An exposed tryptophan with arginines nearby poses a mixed chemical problem: a binder has to cover a broad aromatic ring while accommodating positive charges that are costly to take out of water. This site lay on a winged helix-turn-helix transcriptional regulator from an Actinomycetes bacterium, and the binder was a nanobody. All structures were computed, and the effect of each swap was inferred from the modelled interface rather than measured.

Target sequence, possibly one domain of the protein: MGDPSRLRILELLRGEGELAVGDLVARLGLAQPKVSNHLACLRWCGFVASRREQRAVYYRIPDKRVVDMLGLAHALLEDNEEHVAACCRIEER

Starting nanobody: EVQLVESGGGLVQAGESLRLSCAASGSISGFDAMGWYRQPPGKQREGVAAIFSLGDIIYAESVKGRFAISKANAKNTVYLQMNSLRPEDTAVYYCKVLYGDDDYWGQGTQVTVSS

Predicted complex (target, then binder):
Amino acid sequence: MGDPSRLRILELLRGEGELAVGDLVARLGLAQPKVSNHLACLRWCGFVASRREQRAVYYRIPDKRVVDMLGLAHALLEDNEEHVAACCRIEER
Amino acid sequence: EVQLVESGGGLVQAGESLRLSCAASGSISGFDAMGWYRQPPGKQREGVAAIFSLGDIIYAESVKGRFAISKANAKNTVYLQMNSLRPEDTAVYYCKVLYGDDDYWGQGTQVTVSS
Repeated sequence: MGDPSRLRILELLRGEGELAVGDLVARLGLAQPKVSNHLACLRWCGFVASRREQRAVYYRIPDKRVVDMLGLAHALLEDNEEHVAACCRIEER
Repeated sequence: EVQLVESGGGLVQAGESLRLSCAASGSISGFDAMGWYRQPPGKQREGVAAIFSLGDIIYAESVKGRFAISKANAKNTVYLQMNSLRPEDTAVYYCKVLYGDDDYWGQGTQVTVSS
């Protein structure tokens, strides 16, 4: 989960709940093969699940602990934005 | 439908090597991922290594530098070269393939590493 694009995918799914691949492609501005590869990596690791509805494939975060972890990380970043601007930055790997 | 045929498991001594293979049959024009999970005795299964359609590779931290994943595109086959095996590598190894919207699993092959 160190790739910025994969983190963006997870944040989009956290905020929207569920998105089709086409929506993710449009919002990320990446080529579809790259988005599909990121989704495969996330799916392999269990961070996202897919379901088929008609001719579209939808992705969601199936594990509430992942959703909660992302929410906590987001809240911490909001609390620390002014501190980061004035002080130190904690880097993620 | 995708069928997976695993081979290469067995009993070896610590420090030895094994090579697992998994051949995927059926109409495969573009897999999303192929790779391996394992389930040690009495533990939940865990990811080992995967290779993705664009060539990216991931490894579990515990196997980095010892295991190497590769694929033969012409055969739709993924290999796991396992070097410097340790007793803690003992597990049932499962091939896993992400194709389309579905996950496919092999039956598993036992790898036992004695000290």

Numbering ran sequentially along each chain, without an antibody scheme. In the starting model, the binder surrounded the target's helical W44 with A33 of CDR1, framework Y37, A50 and F52 of CDR2, and K96 and L98 of CDR3. Binder L54 and D56 met target N37. Binder D32 and D103 formed salt bridges with target R43, and D101 formed one with target R52 on a strand. This design was the first baseline, meaning the best so far, on which each variant was built. All swaps were in the binder.

The predicted change in binding for G35S/D101Y was a large decrease. G35, in CDR1, had grazed target W44, while D101 had paired with target R52. The variant had no reliable bound arrangement. Serine may have crowded the space beside the tryptophan, or tyrosine may have fitted poorly against the strand; the two effects could not be separated.

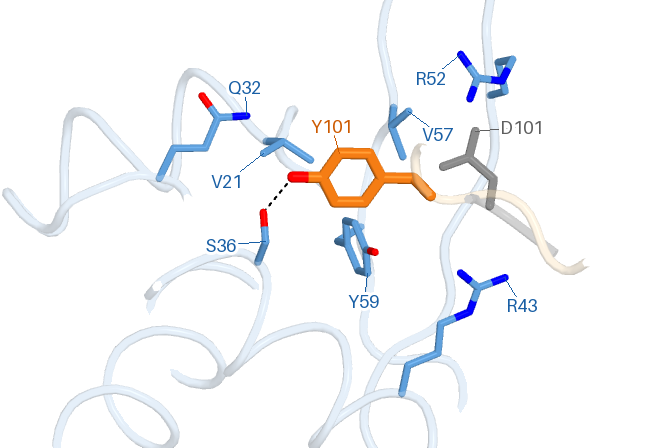
D101Y near target R43, R52, V57 and Y59, with the old side chain in gray, the new one in orange and target residues in blue. Dashes in these pictures mark polar contacts in a single prediction; only those that persist from model to model count as bonds in the text.

Predicted binding after A33L/G35A/S53L was far worse than the baseline's. A33 and G35 had bordered target W44, and S53, in CDR2, had lightly touched target N37. The model could not place this variant with confidence. All three swaps enlarged small residues, so crowding was a plausible cause.

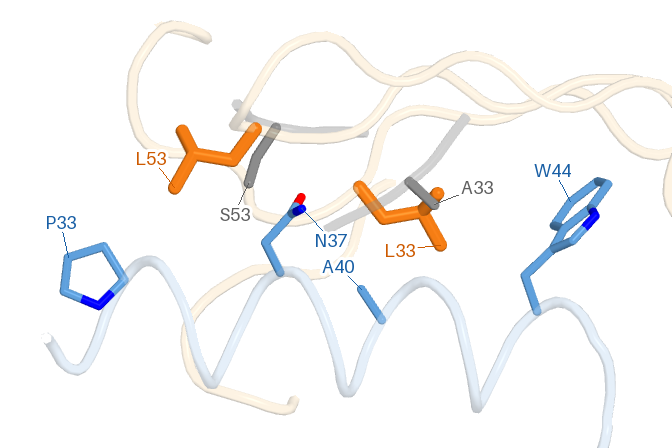
S53L and A33L with target P33, N37, A40 and W44.

Given D32L/L98Q/D103E, the variant was expected to fall short of the baseline. Leucine removed one acidic partner of target R43, glutamate lengthened another, and glutamine put a polar amide where L98 had rested against target R43 and W44. No dependable complex emerged to show which mattered.

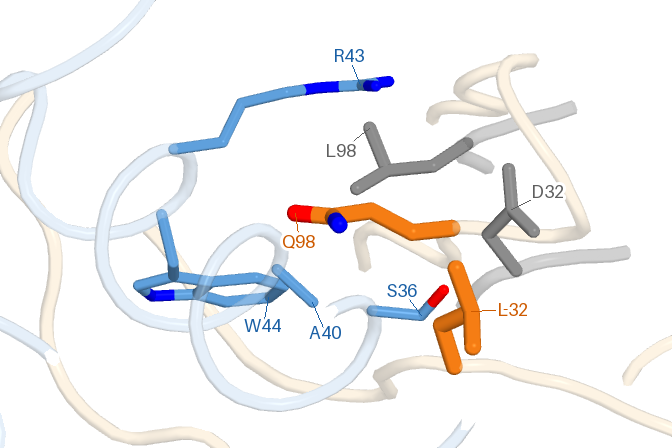
L98Q and D32L with target S36, A40, R43 and W44.

For D32Q/G100D, the computed binding was essentially unchanged. Q32 hydrogen-bonded to target R43 in place of the salt bridge. In CDR3, G100 had made a backbone hydrogen bond with R43; D100 instead engaged target R52 through a backbone hydrogen bond and a salt bridge. Binder D101 left R52, pairing with R43 and hydrogen-bonding to target Y59. The acids appeared to have traded partners for no net gain, and the baseline stayed.

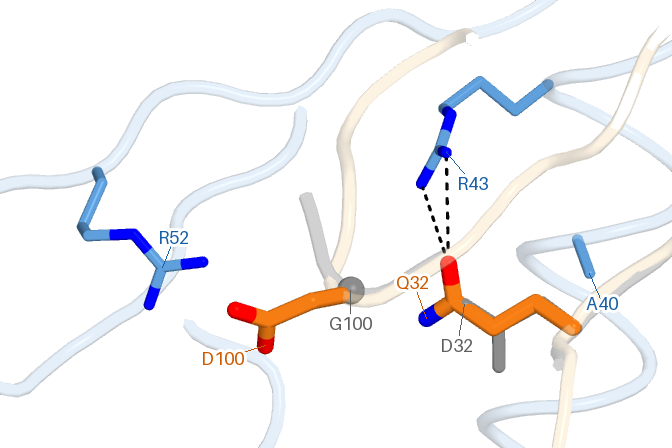
D32Q and G100D with target A40, R43 and R52.

Modelled binding after A33Y/S53T/L98I was much poorer than the baseline's, and the variant's position on the target was uncertain. Tyrosine put a large ring where a methyl group had met target W44. Threonine and isoleucine added branching close to the backbone, beside target N37 and R43/W44 respectively. Any of these could have spoiled a close fit.

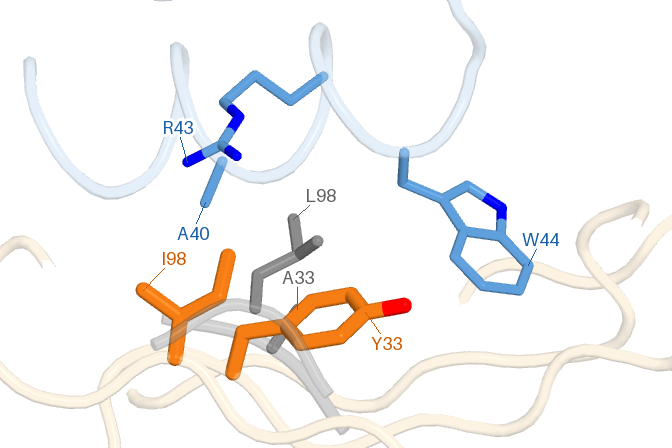
L98I and A33Y with target A40, R43 and W44.

With D103G, the variant was expected to equal the baseline. Glycine gave up the CDR3 salt bridge to target R43 and made no lasting contact. Binder D101 also lost its salt bridge to target R52, gaining a hydrogen bond to target S50. Such ion pairs may have contributed little, since charges near the surface are already well solvated by water. The swap was not kept.

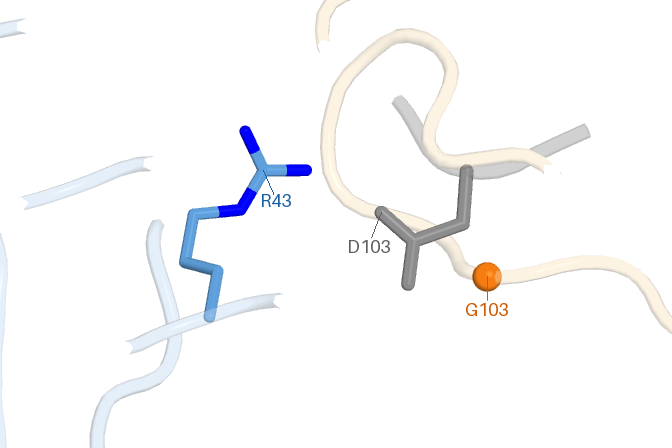
D103G with target R43.

The predicted effect of G35A/S53F was a steep drop in binding. Alanine added a methyl group near target W44, and phenylalanine replaced a small hydroxyl beside target N37. No convincing docked structure resulted. This repeated the earlier pairing of G35A with a bulky hydrophobe at binder position 53, leaving either as a possible cause.

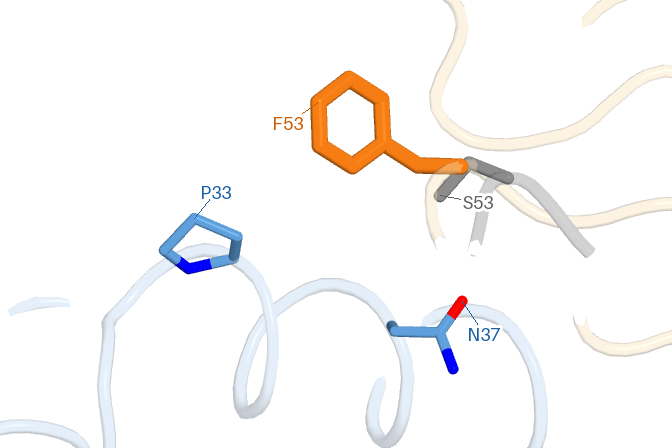
S53F with target P33 and N37.

Computed binding after A33E/A50R/F52L was far weaker than the baseline's, with no well-defined complex. Both alanines had lain against target W44, and F52 had covered target A40, C41 and W44. Long charged side chains and the loss of an aromatic ring probably suited this largely nonpolar patch badly.

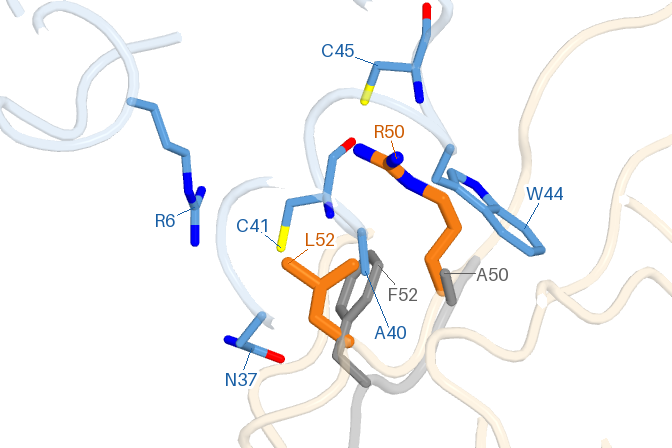
F52L and A50R, with the variant laid onto the earlier design's pose, near target A40, C41, W44 and C45.

Given G100Y, the variant was expected to match the baseline. The backbone hydrogen bond to target R43 survived, as a main-chain contact can when the side chain changes, but the ring found no steady partner. Elsewhere, binder K64 came near the like-charged target R89. Position 100 apparently had room for bulk without rewarding it, and glycine was retained.

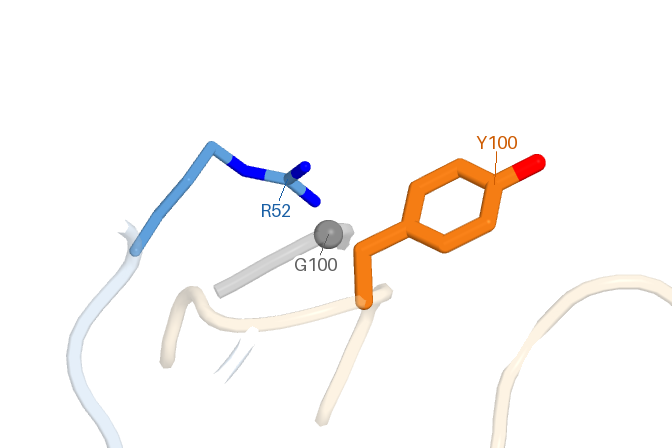
G100Y with target R52.

For D101T, the predicted change in binding was an increase. Aspartate had both touched and ion-paired with target R52. Threonine gave up the charge but packed against R52 and target V57, while binder D102 gained a backbone hydrogen bond to target R43. A compact, partly nonpolar side chain seemed to suit the strand surface, perhaps letting CDR3 settle more closely. This variant became the baseline.

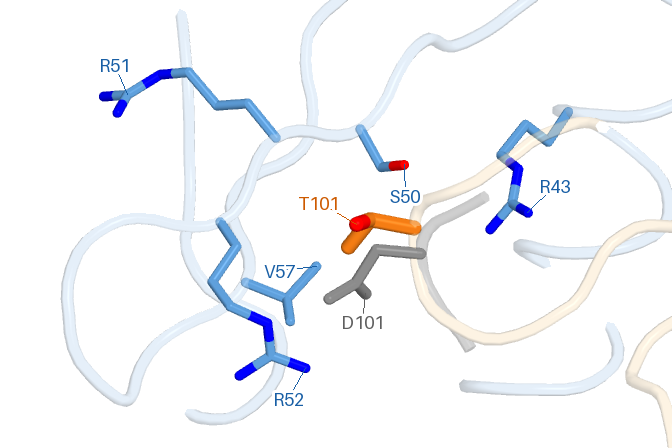
D101T with target R43, S50, R51, R52 and V57.

Predicted binding after I58L was on par with the new baseline's. Both isomers at this CDR2 position only skimmed target W44 and C45, so moving the branch probably changed little buried surface. The swap was set aside.

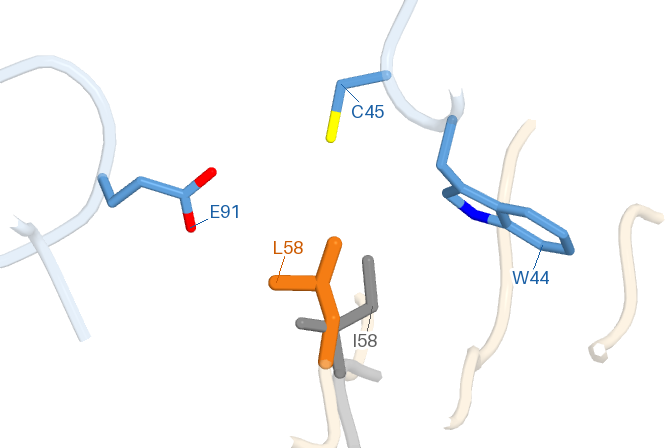
I58L with target W44, C45 and E91.

With D32N/G100N, the variant was expected to bind about as well as the baseline. In this background D32 only brushed target A40, as did N32, and N100 preserved the backbone hydrogen bond to target R43. Binder D56 gained a salt bridge to target R6, without evident benefit. Neither amide added a contact of its own, and neither was kept.

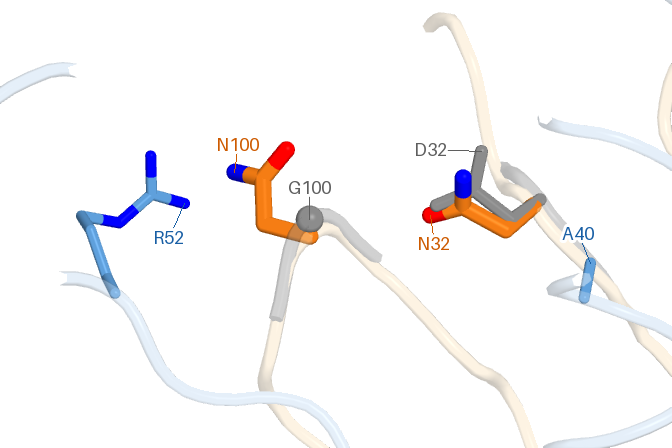
G100N and D32N with target A40 and R52.

The computed effect of S53N/D56N was stronger binding. Where S53 had hardly reached target N37, N53 lay against it and formed a hydrogen bond, and N56 kept the hydrogen bond that D56 had made to the same residue. Amides both donate and accept hydrogen bonds, making them natural partners for an asparagine. The gain could have come from the new contact, the removal of a charge, or both. The pair joined D101T in the baseline.

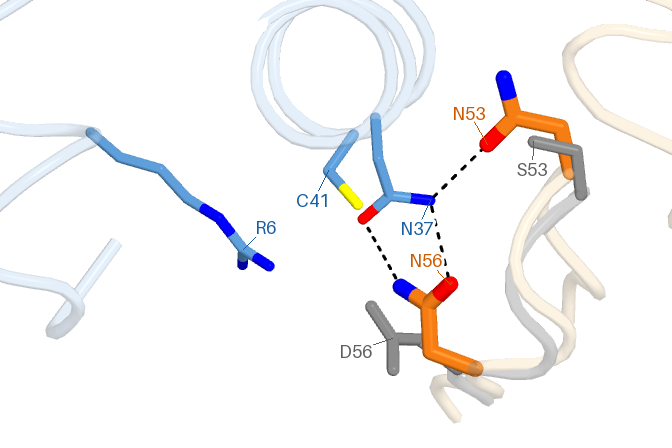
D56N and S53N with target R6, N37 and C41.

Modelled binding after M34L was level with the baseline's. Methionine and leucine at this CDR1 position each had only marginal contact with target W44. The side chain here usually points into a nanobody's core, which could explain the tolerance. The baseline stood.

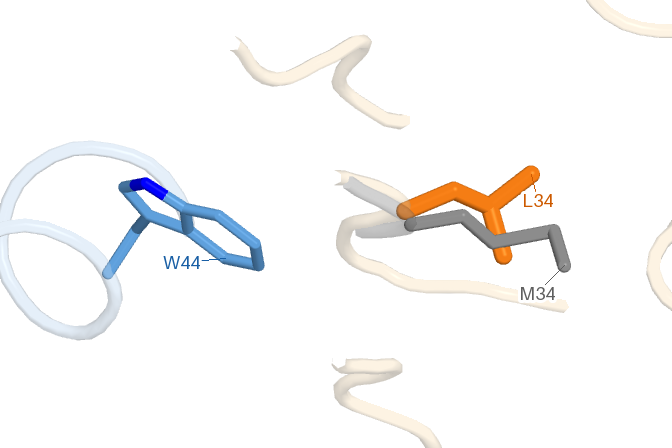
M34L with target W44.

Given A33P/G35N, the variant was expected to fall far below the baseline in binding, and the model offered no trustworthy placement. Proline restricts the backbone and removes its amide hydrogen, while asparagine needs space that glycine does not. Either could have distorted the surface that received target W44.

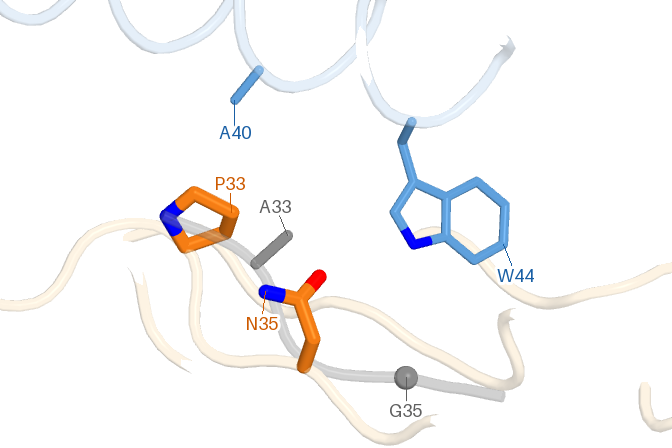
A33P and G35N with target A40 and W44.

For I58L, now in the background carrying N53 and N56, predicted binding was again about the same. Leucine kept the faint contacts with target W44 and C45 and added an equally faint one with target E91, apparently too slight to matter. It was not adopted.

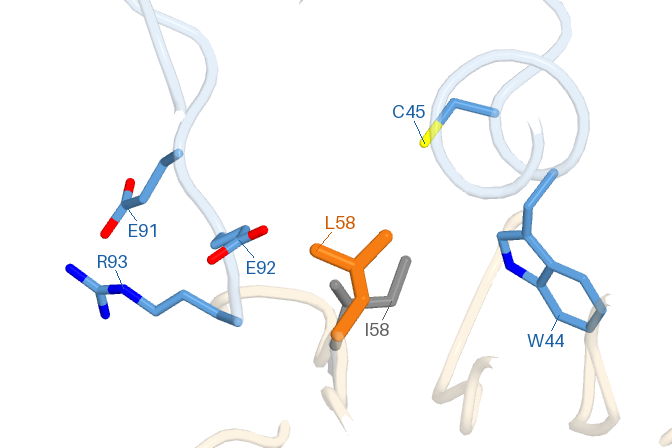
I58L with target W44, C45, E91, E92 and R93.

Predicted binding after M34L/I58L/G100D was better than the baseline's. Both leucines remained at the fringe of target W44. D100 retained the backbone hydrogen bond to target R43 and added a salt bridge to target R52, while binder L54 gained packing against target P33. With threonine at binder position 101, the new aspartate no longer had that neighbour competing for R52, which may explain the contrast with D32Q/G100D. Each leucine had been neutral alone, but G100D was never isolated, so the gain belonged to the combination. All three were carried forward.

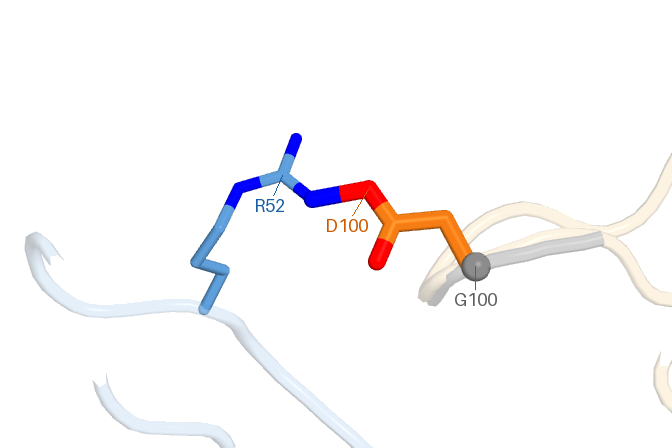
G100D with target R52.

With A33G/L54Y/L98F, the variant was expected to bind far less well than the baseline. Glycine removed the methyl group against target W44, while aromatic rings replaced the leucines on target P33/N37 and R43/W44. No credible bound structure was obtained, so a cavity, a clash and a looser backbone all remained possible explanations.

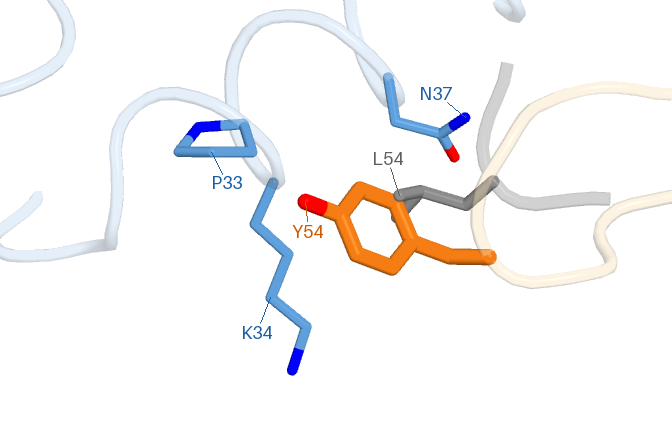
L54Y with target P33, K34 and N37.

The best design carried M34L/S53N/D56N/I58L/G100D/D101T. It was predicted to bind far better than the start, although its modelled interface was only moderately confident.

Final nanobody: EVQLVESGGGLVQAGESLRLSCAASGSISGFDALGWYRQPPGKQREGVAAIFNLGNILYAESVKGRFAISKANAKNTVYLQMNSLRPEDTAVYYCKVLYDTDDYWGQGTQVTVSS

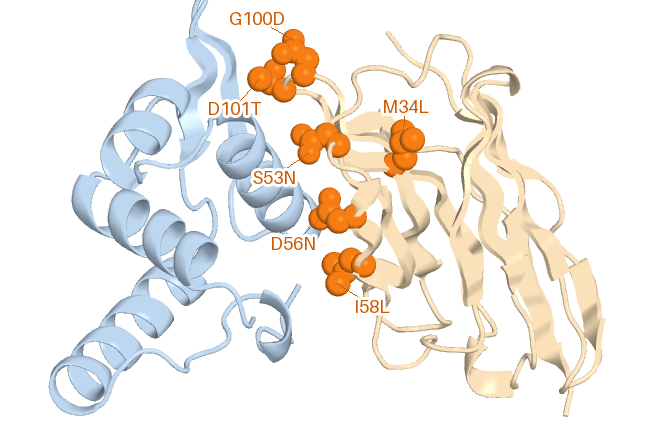
The whole final complex, with the target in pale blue, the binder in pale orange and side chains that differ from the start as orange spheres.

The predictions favored preserving a close fit around target W44: small binder A33 and A50, aromatic F52 and Y37, the latter also hydrogen-bonding to the tryptophan's backbone, and the aliphatic chains of K96 and L98, with G35 nearby. Every large predicted loss included a swap at binder position 33 or 35, though always alongside another change. At target N37, they favored neutral amides at binder positions 53 and 56, with L54 reaching target P33. Along the target's strands, they favored compact T101, which finally contacted S50, R51, R52 and V57, beside an acidic D100 paired with R52.

Target R43 was held by backbone hydrogen bonds with binder D100 and D102 and by salt bridges with D32 and D103, though each of those two acids could be replaced at little predicted cost in earlier baselines. The predictions argued against combinations that reshaped the tryptophan pocket, put charges into it, or placed bulky hydrophobes beside target N37, and they gave no reason to add salt bridges for their own sake.